# Reading a binding site on elongation factor P, one swap at a time

A glutamate on a strand gives this site its character: a negative charge with a greasy, glycine-rich loop close by. The target is elongation factor P from Alphaproteobacteria, possibly just one domain of it. The protein helps ribosomes through runs of prolines.

Target sequence: MSTLPIGTYTCELPGDAGGAPGKLVPEYEFRIVNSSSYKAGGIRGSYLFVGDRVTMTGGKHKGLKLHRISSNFLRQVKDDGRDGEMRCVLSAHN

That glutamate is E12. Around it lie target strand residues T10, V89, L90 and S91, the loop from A17 to G22, and a second acid, E29. What should a binder place against each?

The binder is a nanobody, numbered sequentially along the chain.

Starting binder sequence: QVQLVESGGGLVQAGGSLRLSCAASGFTDSVWRMEWYRQAPGKEREGLAYIYSSGHGTRYADSVKGRFTISRDNAKNTVYLQMNSLKPEDTAVYYCNVQEKISEDTRRSYWGQGTQVTVSA

Predicted starting complex, target first:
């Protein structure tokens, strides 16, 4: 099965009605560094990637759950298990 | 010095196609996100599409989804807007915008001069 691509993921909410297509949420930004680790806010954390589900298990975003929609596109998972409005997309290969 | 040079605008019949280009130069850091906007007379500027340096994370305004395609060539630091199935309501000045990421919390934005697109019935 595919792995979560290494690089920086930029997170966005839907834009305002009639305005720009998306609104940045820079505080959720993270960088996947290998198959089990990410960095955010200068802090290295751990994550699990099982099936199409990603869970931040340590670090700045501990508890953040994401649903992989495609190889470079994740959506926040709310506490009730449904997909939320925030998407995180691979924005840079680094 | 930063320069954004837009090209590819012009007059086209409804149903036709145009390809806009915006060449960006003078950046010392990676050009993080490149975007297209348009503004018709008497209307507010409308954000149309953007694309990240990865080539991913594209998003489109509903008014152009399915008809317009954004792409970029990082070797040339150039963003393109392929416009198909053009309608008279697409008539506007089209602007590119380039976002430079300075830090995690700070971005700097640059605008091109604009290029006129006129779609006749």
């Amino acid at each position: 099965m595919s792995t979560l691509p290494i690089g920086t993921y930029t997170c966005e909410l839907p834009g305002d009605a009639g305005g720009a297509p998306g609104k940045l949420v820079p505080e959720y930004e993270f960088r996947i560094v290998n198959s089990s680790s990410y960095k955010a806010g200068g802090i290295r954390g751990s994550y699990l990637f099982v099936g199409d589900r990603v869970t931040m298990t340590g670090g700045k975003h501990k508890g953040l759950k994401l649903h992989r929609i495609s190889s470079n596109f994740l959506r926040q998972v709310k506490d009730d298990g449904r997909d939320g409005e925030m998407r995180c997309v691979l924005s840079a290969h680094n | 010095q930063v320069q954004l040079v837009e090209s590819g605008g012009g007059l086209v019949q409804a149903g036709g196609s145009l390809r806009l280009s915006c060449a960006a130069s003078g950046f010392t850091d990676s050009v993080w996100r490149m975007e297209w906007y348009r503004q018709a007379p008497g209307k507010e500027r409308e954000g149309l599409a953007y694309i990240y340096s990865s080539g991913h994370g594209t998003r489109y305004a509903d008014s152009v989804k399915g008809r317009f395609t954004i792409s970029r060539d990082n070797a040339k630091n150039t963003v393109y807007l392929q416009m198909n199935s053009l309608k008279p309501e697409d008539t506007a000045v089209y602007y590119c915008n380039v976002q430079e990421k300075i830090s995690e919390d700070t971005r700097r934005s640059y605008w091109g001069q604009g290029t006129q697109v006129t779609v006749s019935a």

At the start, binder R33 forms a salt bridge with target E12, and binder Y50 and Y52 both hydrogen-bond to it. Binder CDR2 also runs along target L90 and S91, while CDR3 offers K101 and R107 to target E29.

Structures and outcomes alike are computed: "better" means a more favorable predicted interface, not a measured affinity. Each candidate is compared with the parent, the best design so far.

## S54G

Binder S54, in CDR2, is busy. Its side chain hydrogen-bonds to the backbone of target L90, its backbone bonds to target S91 and H93, and it packs against L90, S91, A92 and H93. With S54G, is predicted binding to the target tightened or loosened?

Loosened, by the look of it, and by a wide margin. The model finds no placement it trusts, so there are no new contacts to read. Glycine has no side chain to offer L90 a hydrogen bond, which may be part of the loss. The parent stays.

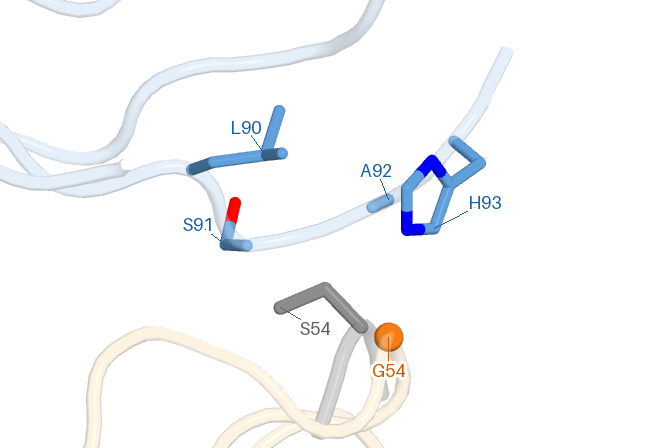
S54G in close-up, with the old side chain gray, the new one orange and target residues L90, S91, A92 and H93 blue. Throughout, dashed lines are the polar contacts of just the one model drawn; the discussion ignores those that don't recur across predictions.

## S54A

Alanine restores a small side chain at binder position 54, but not serine's hydroxyl. The parent's S54 still has its bond to the L90 backbone and its packing from L90 to H93. Is S54A likely to strengthen binding?

No, the prediction is that it weakens it greatly. A54 still packs on all four target residues and keeps the backbone pairing with S91, but the bonds to L90 and H93 are gone. Elsewhere, binder G57 loses its backbone bond to target R87. Shape alone seems insufficient here; the missing hydroxyl is a likely contributor. The parent is unchanged.

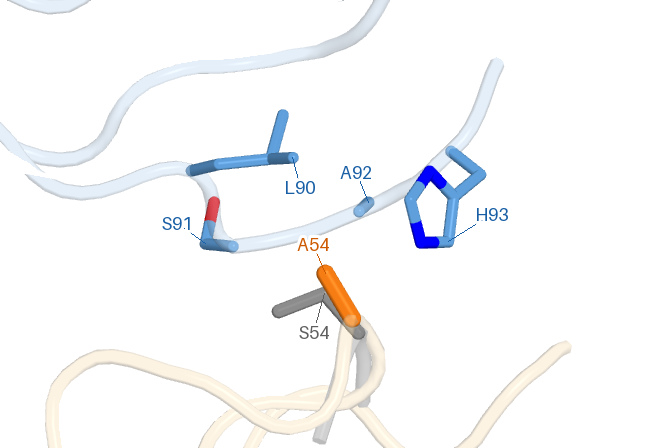
S54A beside target residues L90, S91, A92 and H93.

## Y52W

Binder Y52, also in CDR2, packs on target T10, E12, V89 and S91 and hydrogen-bonds to E12. Tryptophan is aromatic too, but larger. Does Y52W cost us anything in predicted binding to the target?

Yes, much of it is lost. W52 packs on T10, L24 and S91, without the bond to E12 or the contact with V89. Binder W32 also lets go of T10 and L24. An aromatic ring by itself is apparently not enough; tryptophan's greater bulk may disturb the fit. The parent stays in place.

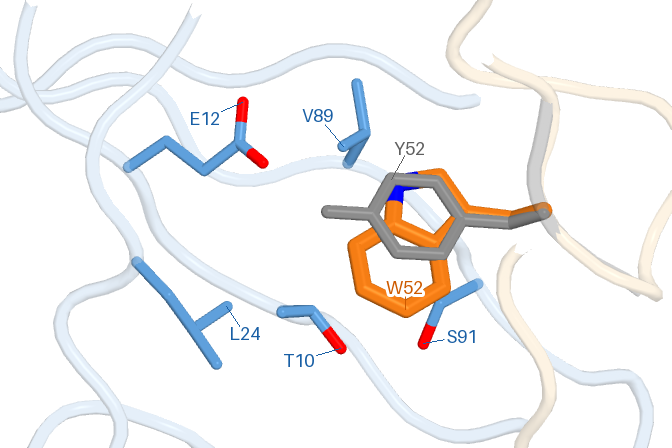
Y52W beside target residues T10, E12, L24, V89 and S91.

## Y52R

Now put a positive charge near that glutamate. The parent's Y52 offers a ring to T10, E12, V89 and S91, plus a hydrogen bond to E12. Would the Y52R candidate be preferred over the parent for engaging the target?

No, the parent is predicted to bind far better. No trustworthy placement emerges for the candidate, so R52's contacts can't be read. Opposite charge does not rescue the position; arginine lacks the aromatic ring that packs there, a plausible part of the problem. The swap is dropped.

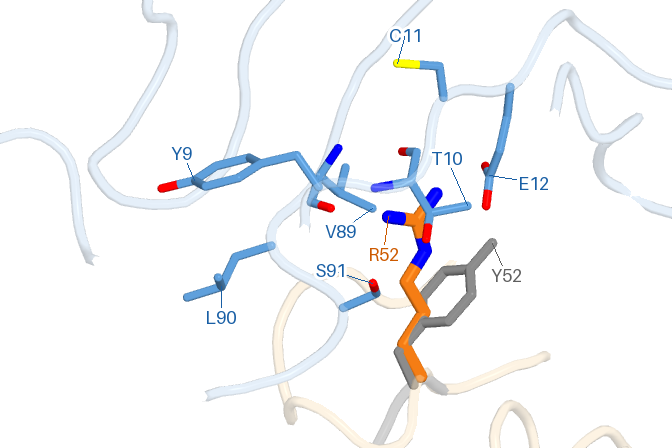
Y52R laid onto the earlier design's pose, with target residues Y9, T10, C11, E12, V89, L90 and S91.

## Y52K

Lysine is also positive, but slimmer than arginine. It would replace the same Y52 packing on the target strands and the same bond to E12. Is the Y52K candidate a stronger binder than the parent?

No, it is predicted to be much weaker. Again the model commits to no pose. Lysine's flexible chain is a poor substitute for a flat ring, which probably matters more here than its charge. The parent carries on.

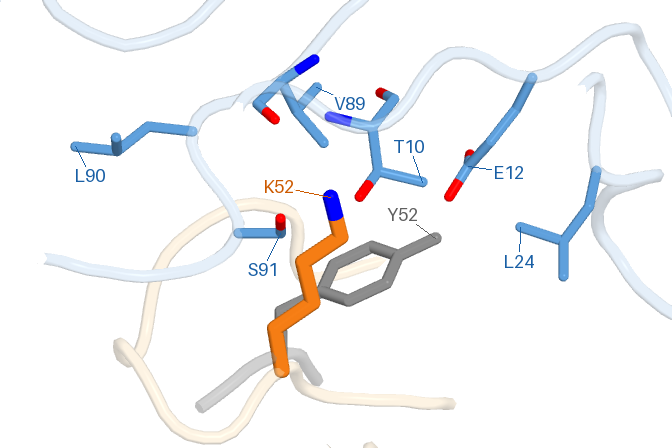
Y52K laid onto the earlier design's pose, with target residues T10, E12, L24, V89, L90 and S91.

## Y52Q

Glutamine is neutral and can hydrogen-bond, so in principle it could answer target E12 as Y52 does. What it can't copy is the ring resting on T10, V89 and S91. With Y52Q, does predicted binding tighten or loosen?

It loosens, apparently by a lot. The candidate has no reliable pose, so whether Q52 reaches E12 is unknown. The loss is consistent with a need for tyrosine's ring as well as its polar group. The parent remains.

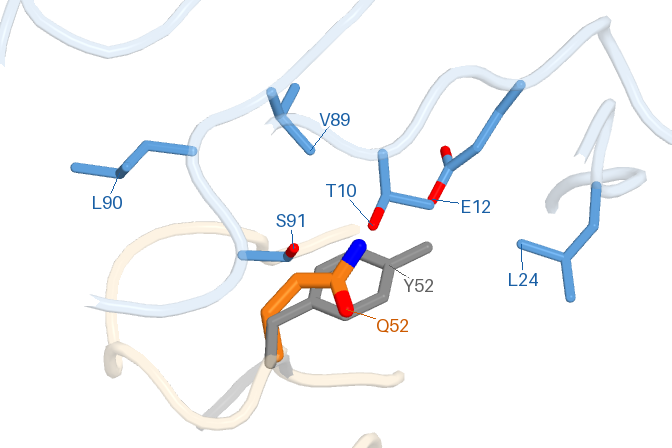
Y52Q laid onto the earlier design's pose, with target residues T10, E12, L24, V89, L90 and S91.

## S54I

Back to binder position 54, where serine bonds to the L90 backbone and packs along the target from L90 to H93. Isoleucine brings more greasy surface and no hydroxyl. Is S54I likely to strengthen binding?

No, it probably weakens it severely. The predicted complex has no dependable arrangement. Isoleucine can't supply a side-chain hydrogen bond to L90, and extra greasy bulk evidently doesn't compensate. The parent holds its place.

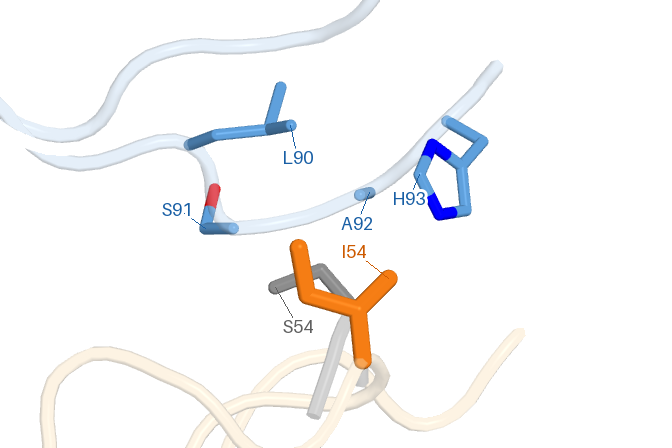
S54I beside target residues L90, S91, A92 and H93.

## Y52S

Serine keeps a hydroxyl at binder position 52 but discards the ring, and with it most of the surface Y52 lays on T10, E12, V89 and S91. Does Y52S cost us anything in predicted binding?

Yes, a great deal. No pose can be relied on. A small polar side chain is probably too short to fill tyrosine's place. The parent is kept.

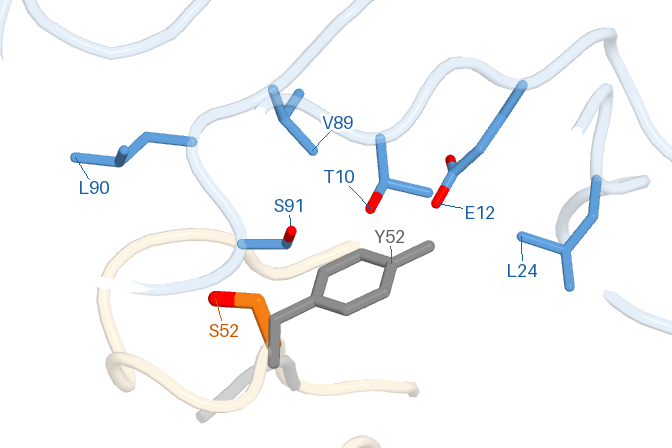
Y52S laid onto the earlier design's pose, with target residues T10, E12, L24, V89, L90 and S91.

## V31H

Binder V31, in CDR1, has no steady contact with the target. Histidine would put a polar, aromatic side chain there. Would the V31H candidate be preferred over the parent for engaging the target?

Yes, it is predicted to bind better. H31 hydrogen-bonds to target T10 and S91 and packs on S91 and A92. Binder R33 adds a bond to the G22 backbone, though W32 gives up T10 and L24. A side chain that can both bond and pack probably suits this mixed surface. V31H is carried forward in the new parent.

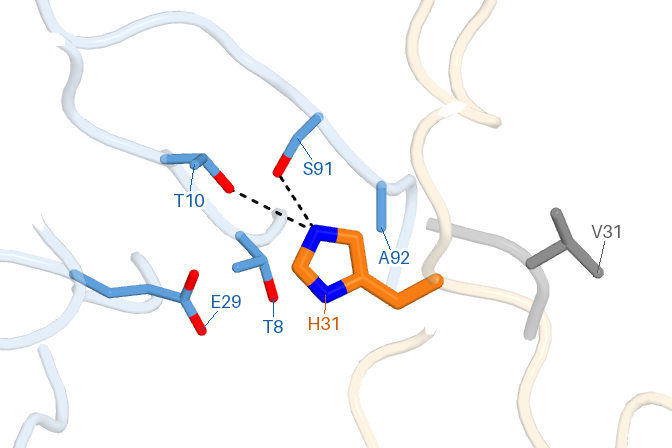
V31H with the old binder laid onto the new pose, beside target residues T8, T10, E29, S91 and A92.

## G47A

Binder G47 is a framework residue grazing the target loop at G18, G19, A20 and P21. Alanine adds one methyl group. Is the G47A candidate a stronger binder than the parent?

No, the two are predicted to be equivalent. A47 packs on A20, while the partner for target E12 changes: binder R33 loses its salt bridge and R59 gains one. That exchange of like for like may explain the level result. The swap is not carried forward.

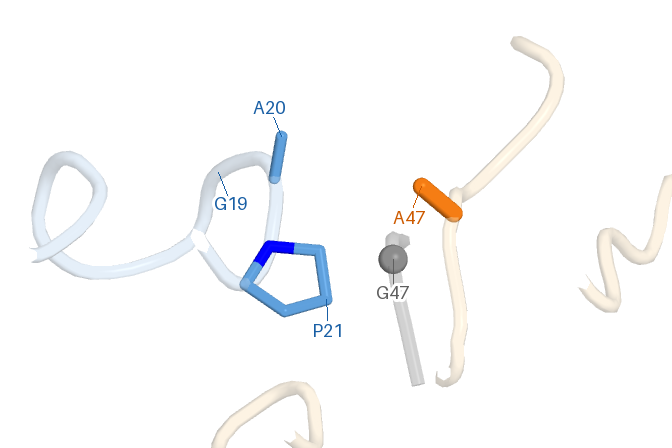
G47A beside target residues G19, A20 and P21.

## Y50Q

In the parent, binder Y50 in CDR2 hydrogen-bonds to target E12 and packs on E12, A20, P21 and G22. Glutamine is polar but has no ring. With Y50Q, is predicted binding tightened or loosened?

Tightened, by the look of it. Q50 keeps the bond to E12, still packs on P21, and adds a side-chain bond to the G22 backbone. Binder R59 now forms a salt bridge with E12, although Y37 loses contacts with G19 and A20. Glutamine's polarity plausibly suits an acid beside exposed backbone. Y50Q joins V31H in the parent.

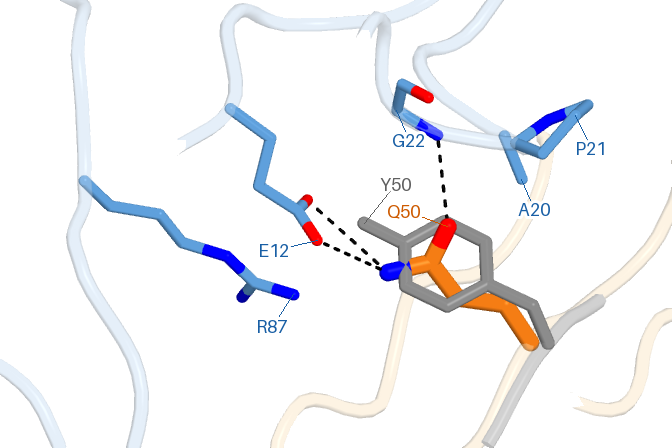
Y50Q beside target residues E12, A20, P21, G22 and R87.

## D105N

Binder D105 is in CDR3 and has no steady contact with the target. Asparagine removes its negative charge at nearly the same size. Is D105N likely to strengthen binding?

No, it is probably neutral. N105 touches nothing steadily either; the one gain is binder R59 packing on target A20. With no direct role at the interface, a small effect is unsurprising. The parent stays as it is.

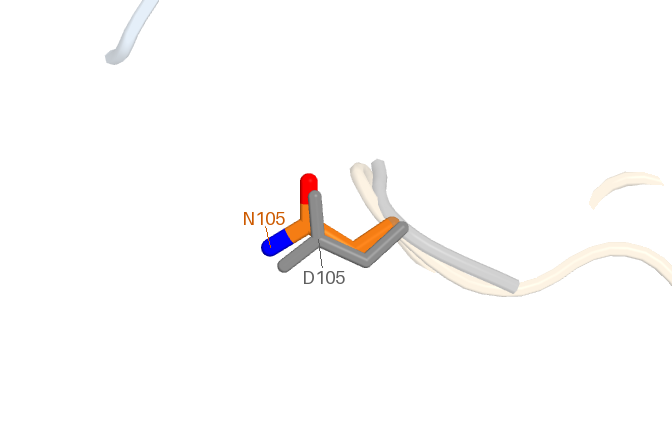
D105N, with no target residue close enough to be drawn.

## S30V/H31T/G47L/S53L

Four swaps arrive together. In the parent, S30 only grazes target A92, and G47 grazes A20 and P21. H31 packs on T8, S91 and A92 and bonds to S91, while the S53 side chain bonds to the S91 backbone. Does this set cost us anything in predicted binding?

Yes, a large loss. The model can't place the candidate with confidence. Leucine at 53 cannot make serine's side-chain hydrogen bond, which may contribute, but nothing here separates the four swaps. None is kept.

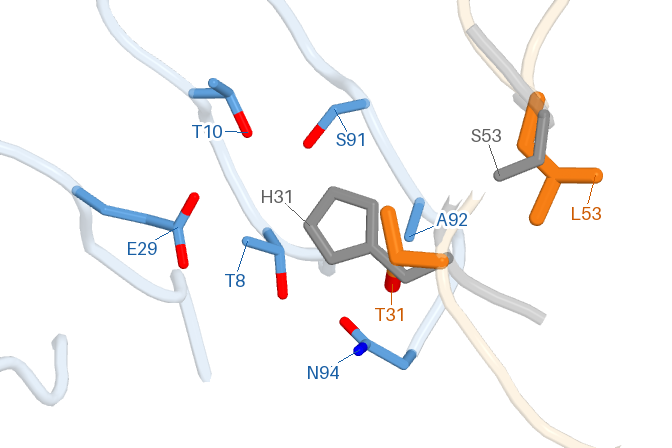
H31T and S53L laid onto the earlier design's pose, with target residues T8, T10, E29, S91, A92 and N94.

## S30D/A49I/Y52W/S53Q

Another set of four. S30 and framework A49 only brush target A92 and A20. Y52 has its ring on T10, E12, V89 and S91 and its bond to E12, and the S53 side chain bonds to the S91 backbone. Would this candidate be preferred over the parent?

No, the parent is predicted to bind better. W52 keeps the E12 bond this time and packs on T10, L24, V89 and S91. Q53, however, only skims S91 and A92, and H31 loses T8. The lost S91 bond is a possible cause, but the blame can't be divided. The parent survives intact.

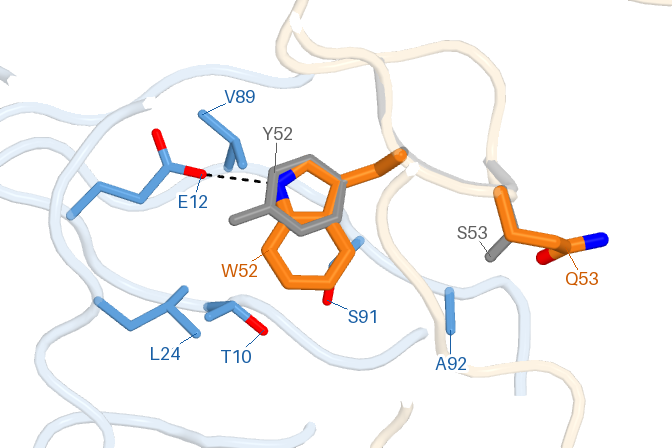
Y52W and S53Q beside target residues T10, E12, L24, V89, S91 and A92.

## D29N/Q99R/R107W/R108K

These four swaps fall in CDR1 and CDR3. Binder D29, Q99 and R108 have no steady target contacts. R107 packs on target L24 and forms a salt bridge with E29. Is the combined candidate a stronger binder than the parent?

Yes, it is predicted to be stronger. W107 gives up the salt bridge and packs on T10 and L24; R99 just reaches L24. N29 and K108 remain without steady contacts, while binder E104 gains a bond to the G41 backbone. Tryptophan's broad greasy surface may suit L24, but the gain belongs to the set. All four swaps enter the parent.

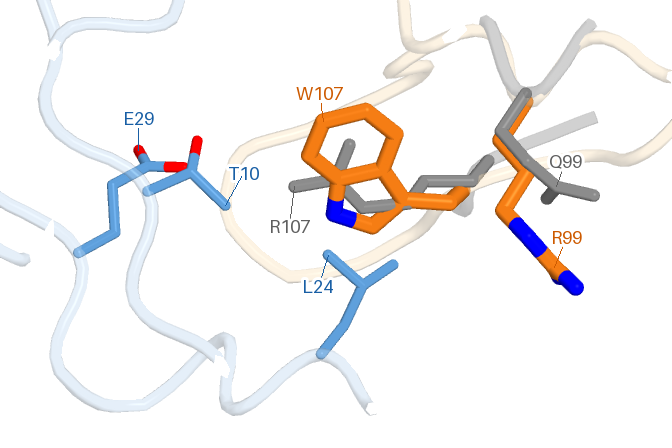
R107W and Q99R beside target residues T10, L24 and E29.

## Y52K on the updated parent

The surroundings have changed, so the lysine question can be asked afresh. Y52 now packs on target T10, V89 and S91 and still bonds to E12. With Y52K, is predicted binding tightened or loosened?

Loosened, by the look of it, and heavily. Once more there is no credible pose. The changes elsewhere don't make lysine acceptable, which again fits a need for the ring. The parent is retained.

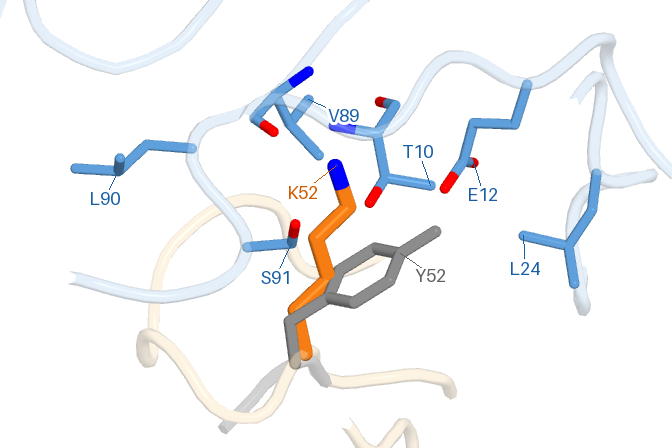
Y52K laid onto the earlier design's pose, with target residues T10, E12, L24, V89, L90 and S91.

## S54T

Threonine keeps serine's hydroxyl and adds a methyl group. In the parent, the S54 side chain bonds to the L90 backbone, its backbone pairs with S91, and it packs on S91 and H93. Is S54T likely to strengthen binding?

No, it is probably neutral. T54 keeps the L90 bond and packs on L90, S91, A92 and H93, but the backbone pairing with S91 is no longer seen. Keeping the hydroxyl probably helps threonine hold level. The parent is left alone.

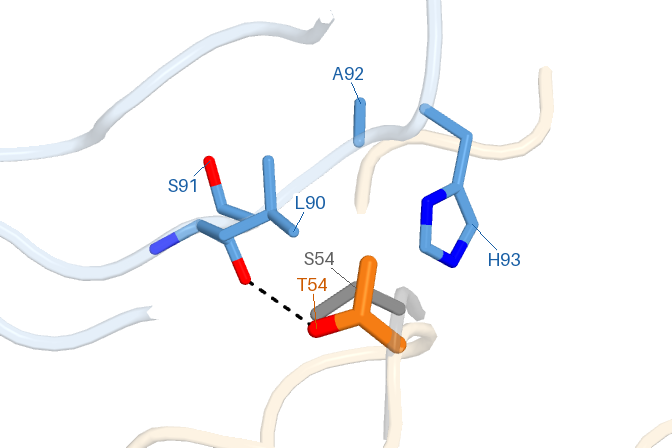
S54T beside target residues L90, S91, A92 and H93.

## The design that stands

The overall best carries V31H, Y50Q and D29N/Q99R/R107W/R108K. Its predicted interface is far better than the starting design's.

Final binder sequence: QVQLVESGGGLVQAGGSLRLSCAASGFTNSHWRMEWYRQAPGKEREGLAQIYSSGHGTRYADSVKGRFTISRDNAKNTVYLQMNSLKPEDTAVYYCNVREKISEDTWKSYWGQGTQVTVSA

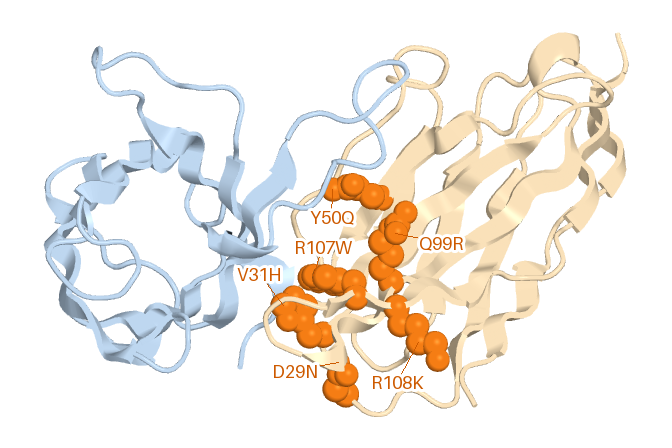
The whole final complex, target pale blue and binder pale orange, with side chains that differ from the start as orange spheres.

## What this target wants from a binder

The predictions favor a binder that answers E12 with polar or positive groups and lays a ring beside it. Binder position 52 wants tyrosine: arginine, lysine, glutamine and serine all fail badly, and tryptophan fails alone and sits in a losing set. Neither charge nor aromaticity is enough by itself.

Position 54 wants a small side chain with a hydroxyl. Serine and threonine come out level, while glycine, alanine and isoleucine lose heavily. Position 50 favors glutamine over tyrosine, and position 31 favors histidine over valine.

Other lessons are softer. Serine at 53 bonds to the S91 backbone, and both sets that replace it lose, though neither isolates it. Tryptophan at 107 looks promising against T10 and L24, but its benefit is tied to three companion swaps. R33 and K101 form salt bridges with E12 and E29 in the final model, yet neither was varied, so keeping them is a cautious choice.

What should a designer avoid? Chiefly, trading the ring at 52 for charge, or the hydroxyl at 54 for grease. Swaps away from the contact surface, like D105N, promise little by themselves.